# Mutational analysis of a minibinder against a DUF4431 domain-containing protein

The starting design was a helical minibinder of 94 residues, modelled with its first three helices against a DUF4431 domain-containing protein from Hyphomicrobium album. All structures and binding outcomes described here were computed, not measured.

Target sequence: MWRRGVGLLCALVMAAAPCAAQDACYAAGEDGAIAEGRLIERDDAIILKLPKPICLKGCEDSDNVPASGEIHVYALDDGLQKTLRSLIGKDVHLRGSFMGAHTQHHKAPIVMQVQEADEI

Starting design: SARRRRLERMLRGLRNFRRRLEENPEDREALYNLAELAYLFARQPEFSREDRKRAREIFDRVQELYDAGEPLPEEEREEYFDFMEEAILEALAQ

A model of the two together, with the target as the first chain:
């Protein structure tokens, strides 16, 4: 209702609505998701600061996250992890998969396993 | 395929952290990432329900040790890596 996700006429919406991030939360566990923003370091974590909050639709073992402007990012590849650290302070384009935070060491409600990283 | 690429990334990660823990059992980052790999494993539809459940148990055990600041004993470590690596290789062969 408030949801305006209502948009334009979404009008058509049924609207469905053209506003992708708001109408279609990212899905946990799917590869190839894109996020852009500024990387910062907080404690031992690398955080992507988003210009606009996103939502995450969870799955069997991952909770929904209704909104977060920050993503805790990491890579399983040591070289890519090193690249992420070198990009701290910069605006970046990341590709990977999202999950909800699932340990006390995650420093944002949404976590991303990064598969590709590029400076904008 | 995206499935194959995902499984291959997991396998490379698993082998990397296995090597790091073999070189230094006190490697906190490698232990953290072993737990993350077990969590990811438990969410992959390619694995049986029983294997996914075992991976969740591995995740819980490794996180408990990580939070306590303790290393994973070598025998458990080798068991967990053998289990996950074998399962991933089988899935890749399909």
């Amino acid at each position: 209702m408030w949801r305006r996700g209502v948009g334009l006429l979404c009008a058509l919406v049924m609207a469905a609505a053209p506003c992708a991030a708001q109408d279609a939360c990212y899905a946990a566990g799917e590869d190839g998701a894109i996020a852009e923003g500024r990387l910062i370091e907080r404690d031992d974590a690398i955080i992507l600061k988003l210009p606009k909050p996103i939502c995450l639709k969870g799955c069997e073992d991952s909770d929904n996250v209704p909104a977060s402007g920050e993503i805790h990012v990491y890579a399983l590849d040591d070289g890519l992890q090193k690249t992420l650290r070198s990009l701290i302070g910069k605006d970046v384009h990341l590709r990977g998969s999202f999950m909800g935070a699932h340990t006390q060491h995650h420093k944002a409600p949404i976590v991303m396993q990064v598969q590709e990283a590029d400076e904008i | 395929s995206a499935r194959r690429r995902r499984l291959e990334r997991m396998l490379r990660g698993l082998r990397n952290f296995r090597r790091r823990l073999e070189e230094n059992p006190e490697d906190r980052e490698a232990l953290y990432n072993l737990a993350e790999l077990a969590y990811l494993f438990a969410r992959q539809p390619e694995f049986s329900r029983e294997d996914r459940k075992r991976a969740r148990e591995i995740f819980d055990r490794v996180q408990e040790l990580y939070d306590a600041g303790e290393p994973l004993p070598e025998e458990e470590r080798e068991e967990y890596f053998d289990f996950m690596e074998e399962a991933i290789l089988e899935a890749l062969a399909q």

On binder helix 1, arginines paired with target Asp31 and Asp78, and Phe17 rested on target Leu76. Helix 2 lay across target Leu76, Met99 and a histidine-rich loop running from His102 to His106, which helix 3 also contacted. All mutations were in the binder, and each trial was built on and compared with the best design so far, termed the parent sequence.

## Trial 1

Arg6Asp, Arg43Lys and Arg56Ile replaced three binder arginines. Arg6 had formed a salt bridge with target Asp31, while Arg43 had grazed a patch including target Met99, and Arg56 target Asp61. The change was predicted to destabilize binding and was dropped. No reliable pose emerged, although an aspartate facing target Asp31 could have turned attraction into repulsion.

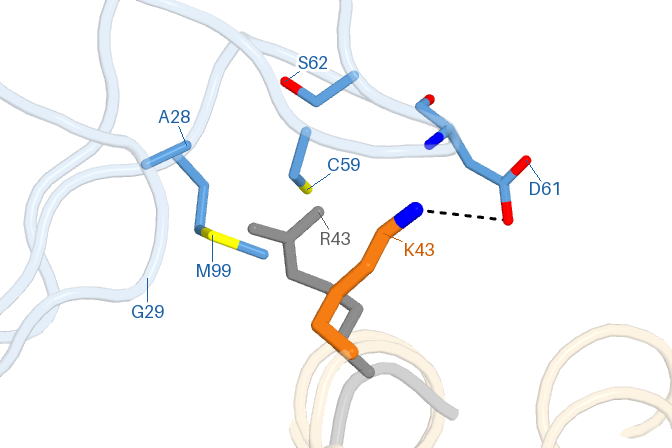
Arg43Lys near target Asp61, Ser62 and Met99, with the old side chain gray, the new one orange and target residues blue. Throughout, dashed lines are the polar contacts of just the one model drawn; the discussion ignores those that don't recur across predictions.

## Trial 2

Phe17His altered the ring resting on target Leu76, and Asp67Gln a helix 3 residue hydrogen-bonded to target Gln104 and His105. Compared with the parent sequence, the pair was predicted to reduce affinity and was not kept. The variant could not be placed with confidence. Histidine may have been too polar for the leucine, or glutamine a weaker acceptor than aspartate.

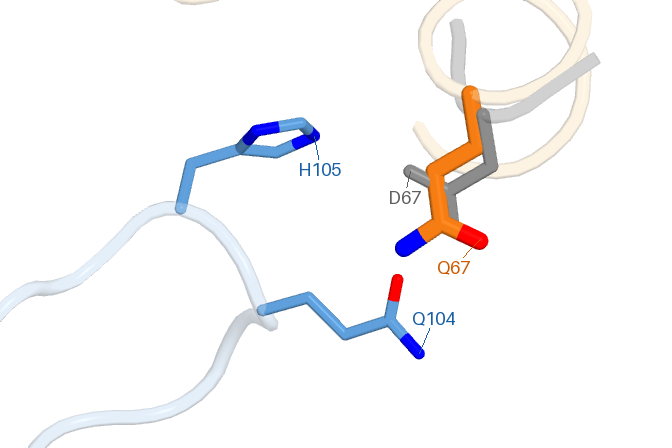
Asp67Gln beside target Gln104 and His105.

## Trial 3

Leu40Ala and Arg43Phe lay on helix 2, where the leucine had packed against target Met99 and the arginine had skimmed the same area. The variant was expected to lose affinity and was set aside. Its contacts were uncertain, but alanine may have been too short to cover the methionine.

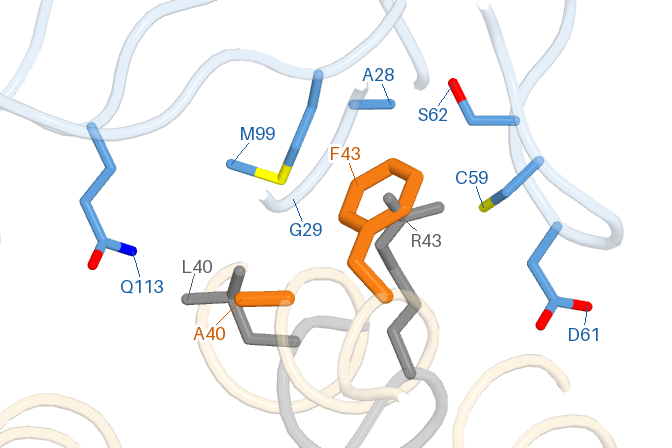
Arg43Phe and Leu40Ala near target Asp61, Met99 and Gln113.

## Trial 4

Arg43Lys, at that loosely engaged helix 2 position, was combined with Gln63Glu on helix 3, where the glutamine had leaned on target Thr103. In simulations of the complex, the variant was predicted to bind far more favorably than the parent sequence, which it replaced. Binder Lys43 formed a salt bridge with target Asp63, and binder Glu63 stayed against the threonine. The new charge pair plausibly helped, even though binder Glu29 now lay near the like-charged target Asp78, but neither mutation was tested alone.

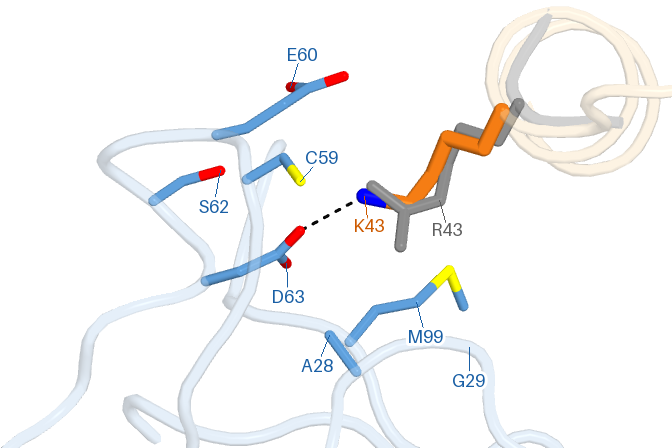
Arg43Lys among target Glu60, Asp63 and Met99.

## Trial 5

Leu37Arg replaced a helix 2 contact with target Leu76, and Leu92Ile a helix 4 residue with no lasting target contact. The computed verdict was strongly destabilizing for binding, so the parent sequence stood. No dependable pose was found. Forcing a charged side chain against the hydrophobic target leucine seemed the likelier cause.

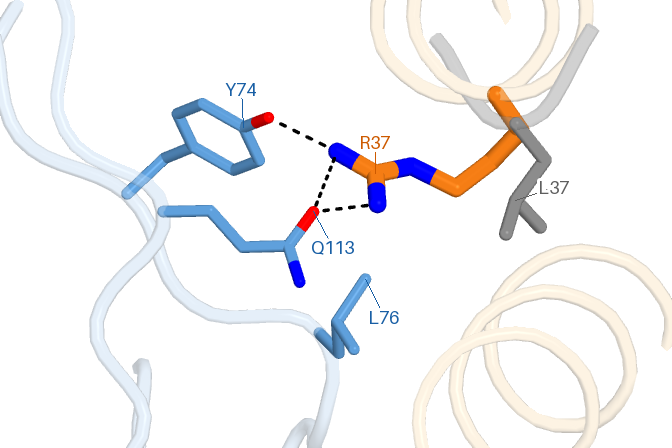
Leu37Arg near target Tyr74, Leu76 and Gln113.

## Trial 6

Phe17Tyr and Lys43Ser changed the residues that packed against target Leu76 and paired with target Asp63, respectively. Together they were predicted to reduce affinity greatly and were discarded. The binding geometry was unresolved, but serine cannot form a salt bridge, and the added tyrosine hydroxyl may have fitted poorly.

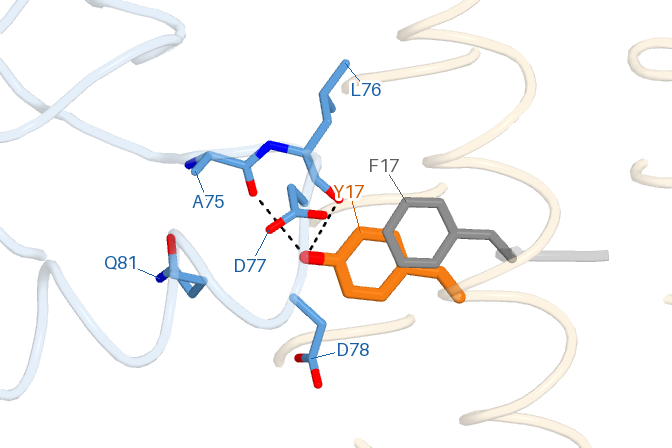
Phe17Tyr beside target Leu76, Asp78 and Gln81.

## Trial 7

Glu36Asn, Leu37Glu and Tyr39Met altered the middle of helix 2. The glutamate had hydrogen-bonded to target Tyr74 and His102, the leucine had touched target Leu76, and the tyrosine had covered target Met99 and His102. The variant was expected to lose much affinity and was not retained. Without a trustworthy pose, the loss could only be tentatively ascribed to disturbing adjacent polar and hydrophobic contacts at once.

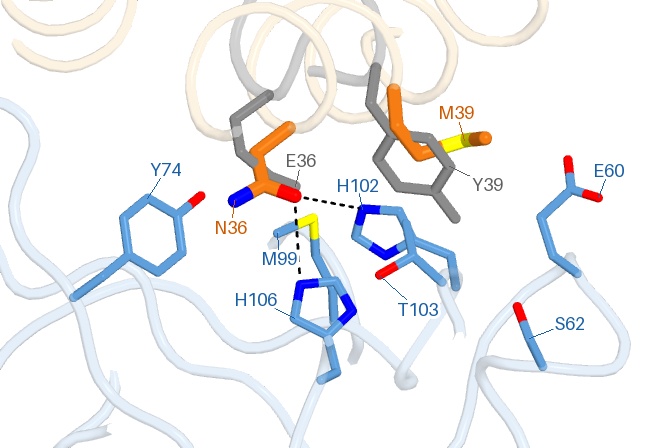
Glu36Asn and Tyr39Met near target Tyr74, Met99 and His102.

## Trial 8

Arg20Lys, Tyr39Asp and Glu63Leu affected, respectively, a helix 1 salt bridge to target Asp78, the ring over target Met99 and His102, and a contact with target Thr103. In simulations, the variant was computed to bind far less favorably than the parent sequence, which was kept. Its placement was uncertain. A short, charged aspartate was probably a poor substitute for the broad tyrosine ring, though the other mutations may have contributed.

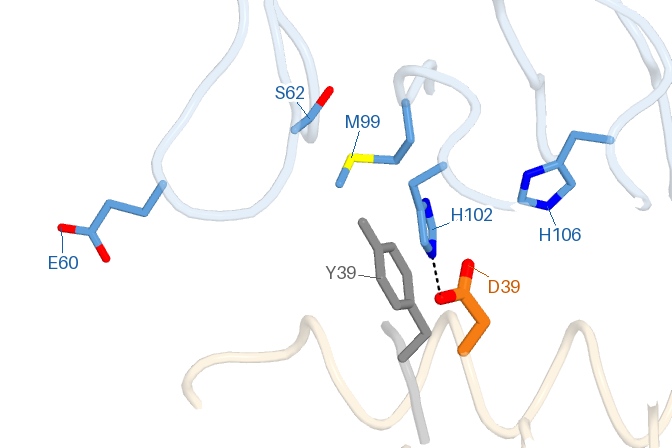
Tyr39Asp near target Glu60, Met99 and His102.

## Trial 9

Gly13Tyr on helix 1 and Asp60Glu on helix 3 replaced residues that had made no consistent target contact. The change was predicted to be strongly stabilizing for binding, and both mutations were carried forward. Binder Tyr13 packed against target Leu76 and Asp77, whereas binder Glu60 remained unengaged. Binder Tyr32 also gained contacts with target Thr103 and His105. Filling the space left by glycine, which also tends to weaken helices, was the most plausible explanation, although it was not isolated.

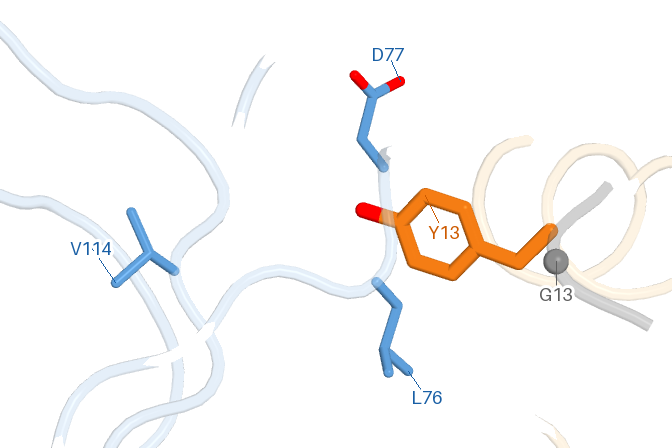
Gly13Tyr beside target Leu76, Asp77 and Val114.

## Trial 10

Arg6Lys, Arg9Asp and Tyr39Glu were introduced together. Binder Arg6 had rested on target Asp31, binder Arg9 had salt-bridged to it and touched target Gln115, and the tyrosine had covered target Met99 and His102. Relative to the parent sequence, the set was predicted to reduce affinity sharply and was dropped. Neither new helix 1 residue held a contact, and binder Glu39 hydrogen-bonded to target His102 but left the methionine. New contacts elsewhere, including a salt bridge from binder Arg12 to target Asp77, apparently did not compensate.

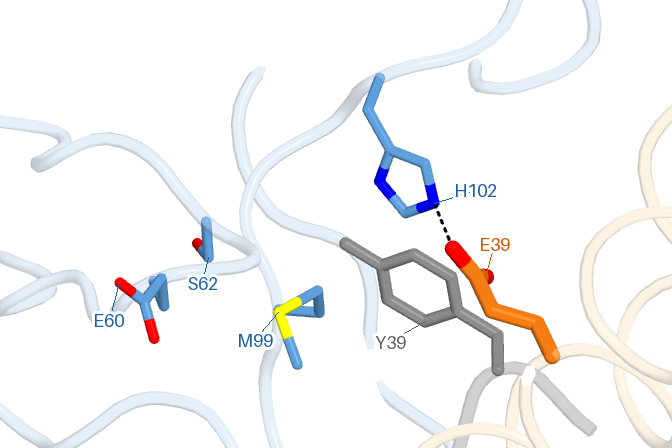
Tyr39Glu near target Ser62, Met99 and His102.

## Trial 11

Tyr32Glu on helix 2 and Asp67Glu on helix 3 both faced the histidine-rich loop. The tyrosine had engaged target Thr103, His105 and His106, and the aspartate target Gln104 and His105. The variant was expected to keep about the affinity of the parent sequence and did not replace it. Binder Glu67 only brushed the loop, but binder Glu32 and Glu63 both hydrogen-bonded to target His105, perhaps offsetting the lost contacts.

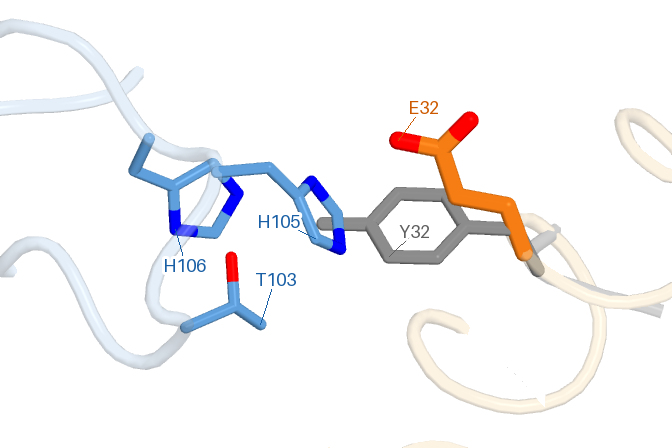
Tyr32Glu beside target Thr103, His105 and His106.

## Trial 12

Lys43Arg was combined with Gln44Asp in the adjoining loop and Glu75Gly on helix 4. The lysine had engaged target Asp63 and Met99, the glutamine had grazed target Gly29, and the glutamate had no regular target partner. In simulations, the variant was predicted to bind more favorably, and it became the parent sequence. Binder Arg43 kept both the salt bridge and the packing, binder Leu40 regained contact with target Met99, and the other two new residues stayed unengaged. Arginine had lacked this bridge in the starting design, suggesting that it depended on context. The contacts did not reveal which mutation produced the gain.

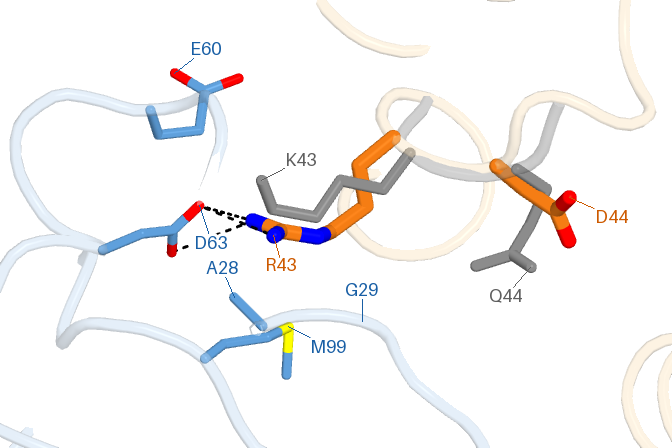
Lys43Arg and Gln44Asp near target Gly29, Asp63 and Met99, with the old binder laid onto the new pose.

## Trial 13

Tyr39Ser, Glu60Gly and Asp67Thr replaced the ring over target Met99 and His102, an unengaged helix 3 residue, and the partner of target Gln104 and His105. The predicted effect on binding was strongly destabilizing, and the variant was discarded. Binder Ser39 scarcely reached target His102, binder Thr67 bonded only to target His105, and the salt bridge to target Asp63 disappeared. Lost packing probably contributed, and glycine may have loosened the helix.

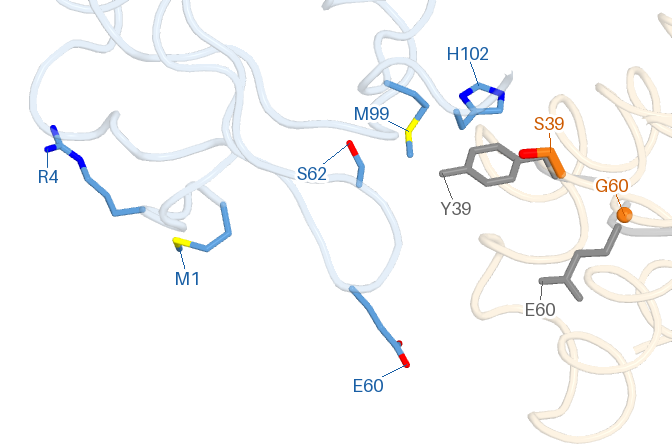
Tyr39Ser and Glu60Gly in the binder, shown with target Glu60, Met99 and His102.

## Trial 14

Tyr13Leu changed the residue lying on target Leu76 and Asp77, and Glu63Ile the one against target Thr103. The pair was predicted to roughly preserve affinity, and the parent sequence stayed in place. Both new side chains packed against the same partners, suggesting that bulk mattered more here than an aromatic ring or a charge.

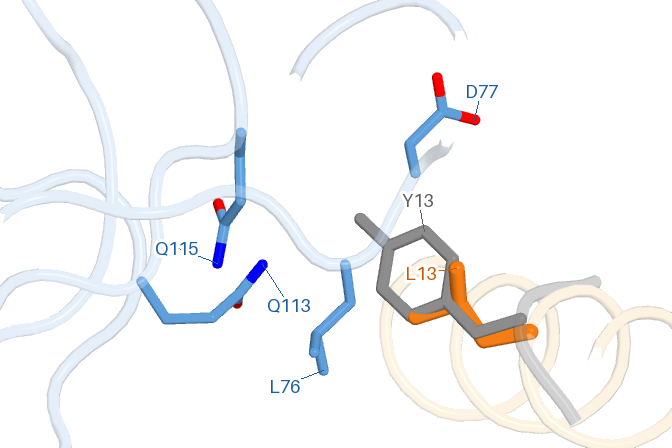
Tyr13Leu near target Leu76, Asp77 and Gln113.

## Trial 15

Arg20Tyr, Glu60Lys and Tyr66Glu replaced the salt-bridge partner of target Asp78, an unengaged residue, and a helix 3 ring resting on target His105. The variant was expected to lose a great deal of affinity and was not pursued. No credible pose was obtained, but removing a charge pair and an aromatic contact together may have weakened two separate parts of the interface.

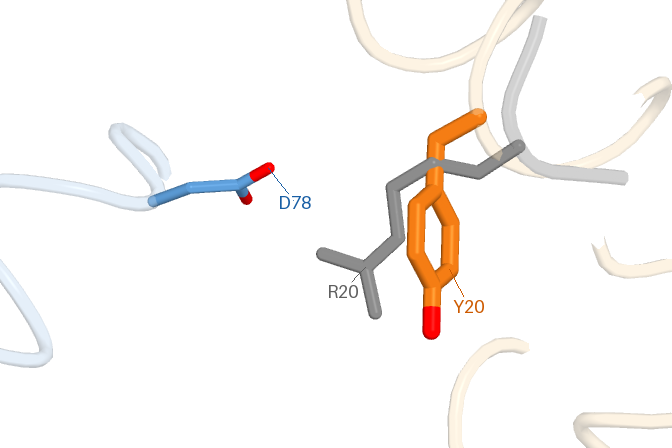
Arg20Tyr beside target Asp78, with the variant laid onto the earlier design's pose.

## Trial 16

Tyr13Gly removed the side chain on target Leu76 and Asp77, while Glu36Leu replaced the hydrogen-bond partner of target Tyr74 and His102. In simulations, the variant was predicted to bind far less favorably than the parent sequence, which was retained. Its pose was indeterminate. Either mutation could have been responsible, since glycine offers little packing surface and a leucine side chain cannot form hydrogen bonds.

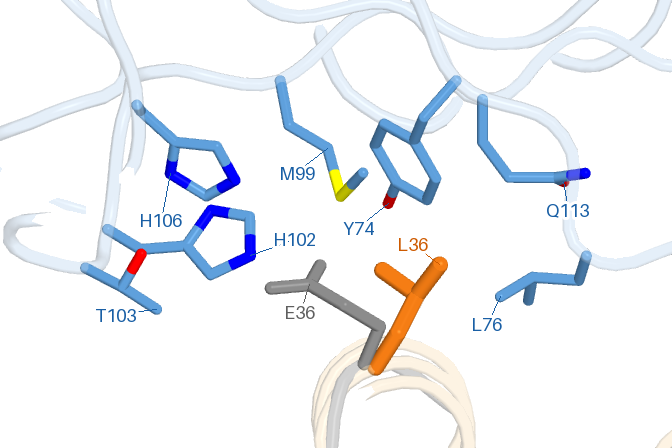
Glu36Leu near target Tyr74, His102 and His106, with the variant superimposed on the earlier design's pose.

## Trial 17

Tyr32Phe and Phe59His altered two rings facing the histidine-rich loop. The tyrosine had hydrogen-bonded to target Thr103 and His106, and the helix 3 phenylalanine had packed against target His102 and Thr103. The change was computed to be strongly destabilizing for binding and was dropped. Binder Phe32 retained only packing against target His105, and binder His59 made only glancing contact. The missing hydroxyl and the smaller, more polar ring may both have weakened the hold on the loop.

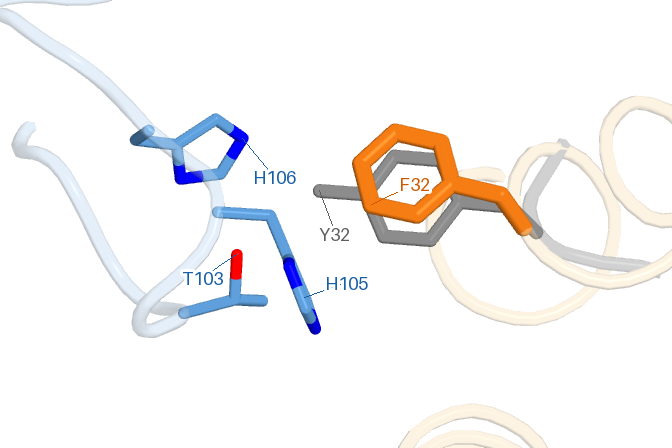
Tyr32Phe beside target Thr103, His105 and His106.

## Trial 18

Arg20Pro and Arg43Pro replaced the arginines paired with target Asp78 and Asp63. Compared with the parent sequence, they were predicted to reduce affinity greatly and were not adopted. Both salt bridges vanished, as did the hydrogen bond from binder Asn16 to target Asp78. Binder Pro43 packed against target Cys59 and Met99, and contacts formed with target Asp61, but these apparently could not offset the losses. Proline may also have distorted the helices.

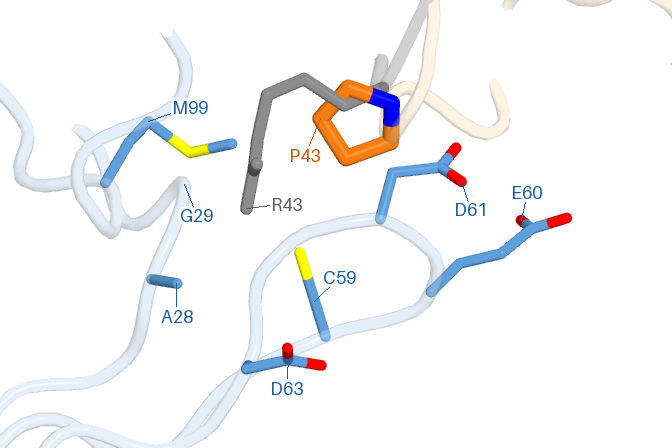
Arg43Pro among target Cys59, Asp61, Asp63 and Met99.

## The final design and what the predictions favored

The best design came from trial 12 and was predicted to bind far better than the starting design, with a confidently modelled interface. It carried Gly13Tyr, Gln44Asp, Asp60Glu, Gln63Glu and Glu75Gly, with binder position 43 restored to arginine.

Final design: SARRRRLERMLRYLRNFRRRLEENPEDREALYNLAELAYLFARDPEFSREDRKRAREIFERVEELYDAGEPLPEGEREEYFDFMEEAILEALAQ

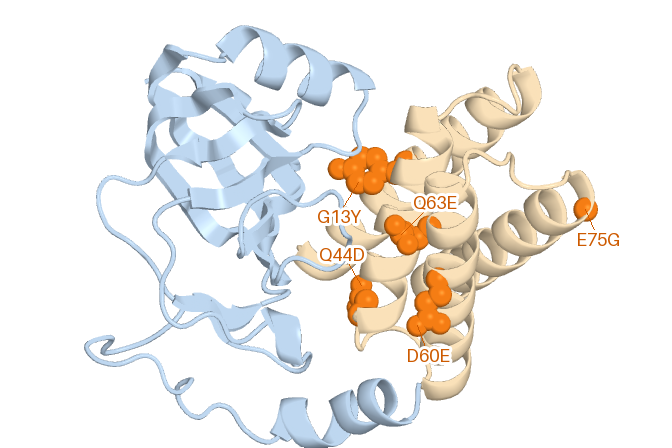
The whole final complex, with the target pale blue, the binder pale orange and side chains that differ from the start as orange spheres.

Because mutations always came in groups, preferences at single positions remained inferences. The predictions favored hydrophobic cover for target Leu76 and Met99, supplied by binder Phe17, Tyr39, Leu40 and a bulky residue such as tyrosine or leucine at position 13. Around this core they favored positive charges at binder positions 9, 20 and 43, facing target Asp31, Asp78 and Asp63, with either lysine or arginine serving at 43.

Along the target's histidine-rich loop, the favored binder combined hydrogen bonding from Tyr32, Glu36 and Asp67 with aromatic packing from Phe59 and Tyr66. Glutamate was tolerated at binder position 32, and isoleucine at 63. The predictions disfavored binders with acids at 6 or 9, charges at 37, small or acidic residues at 39, side chains unable to hydrogen-bond at 32 or 36, or prolines in the contacting helices.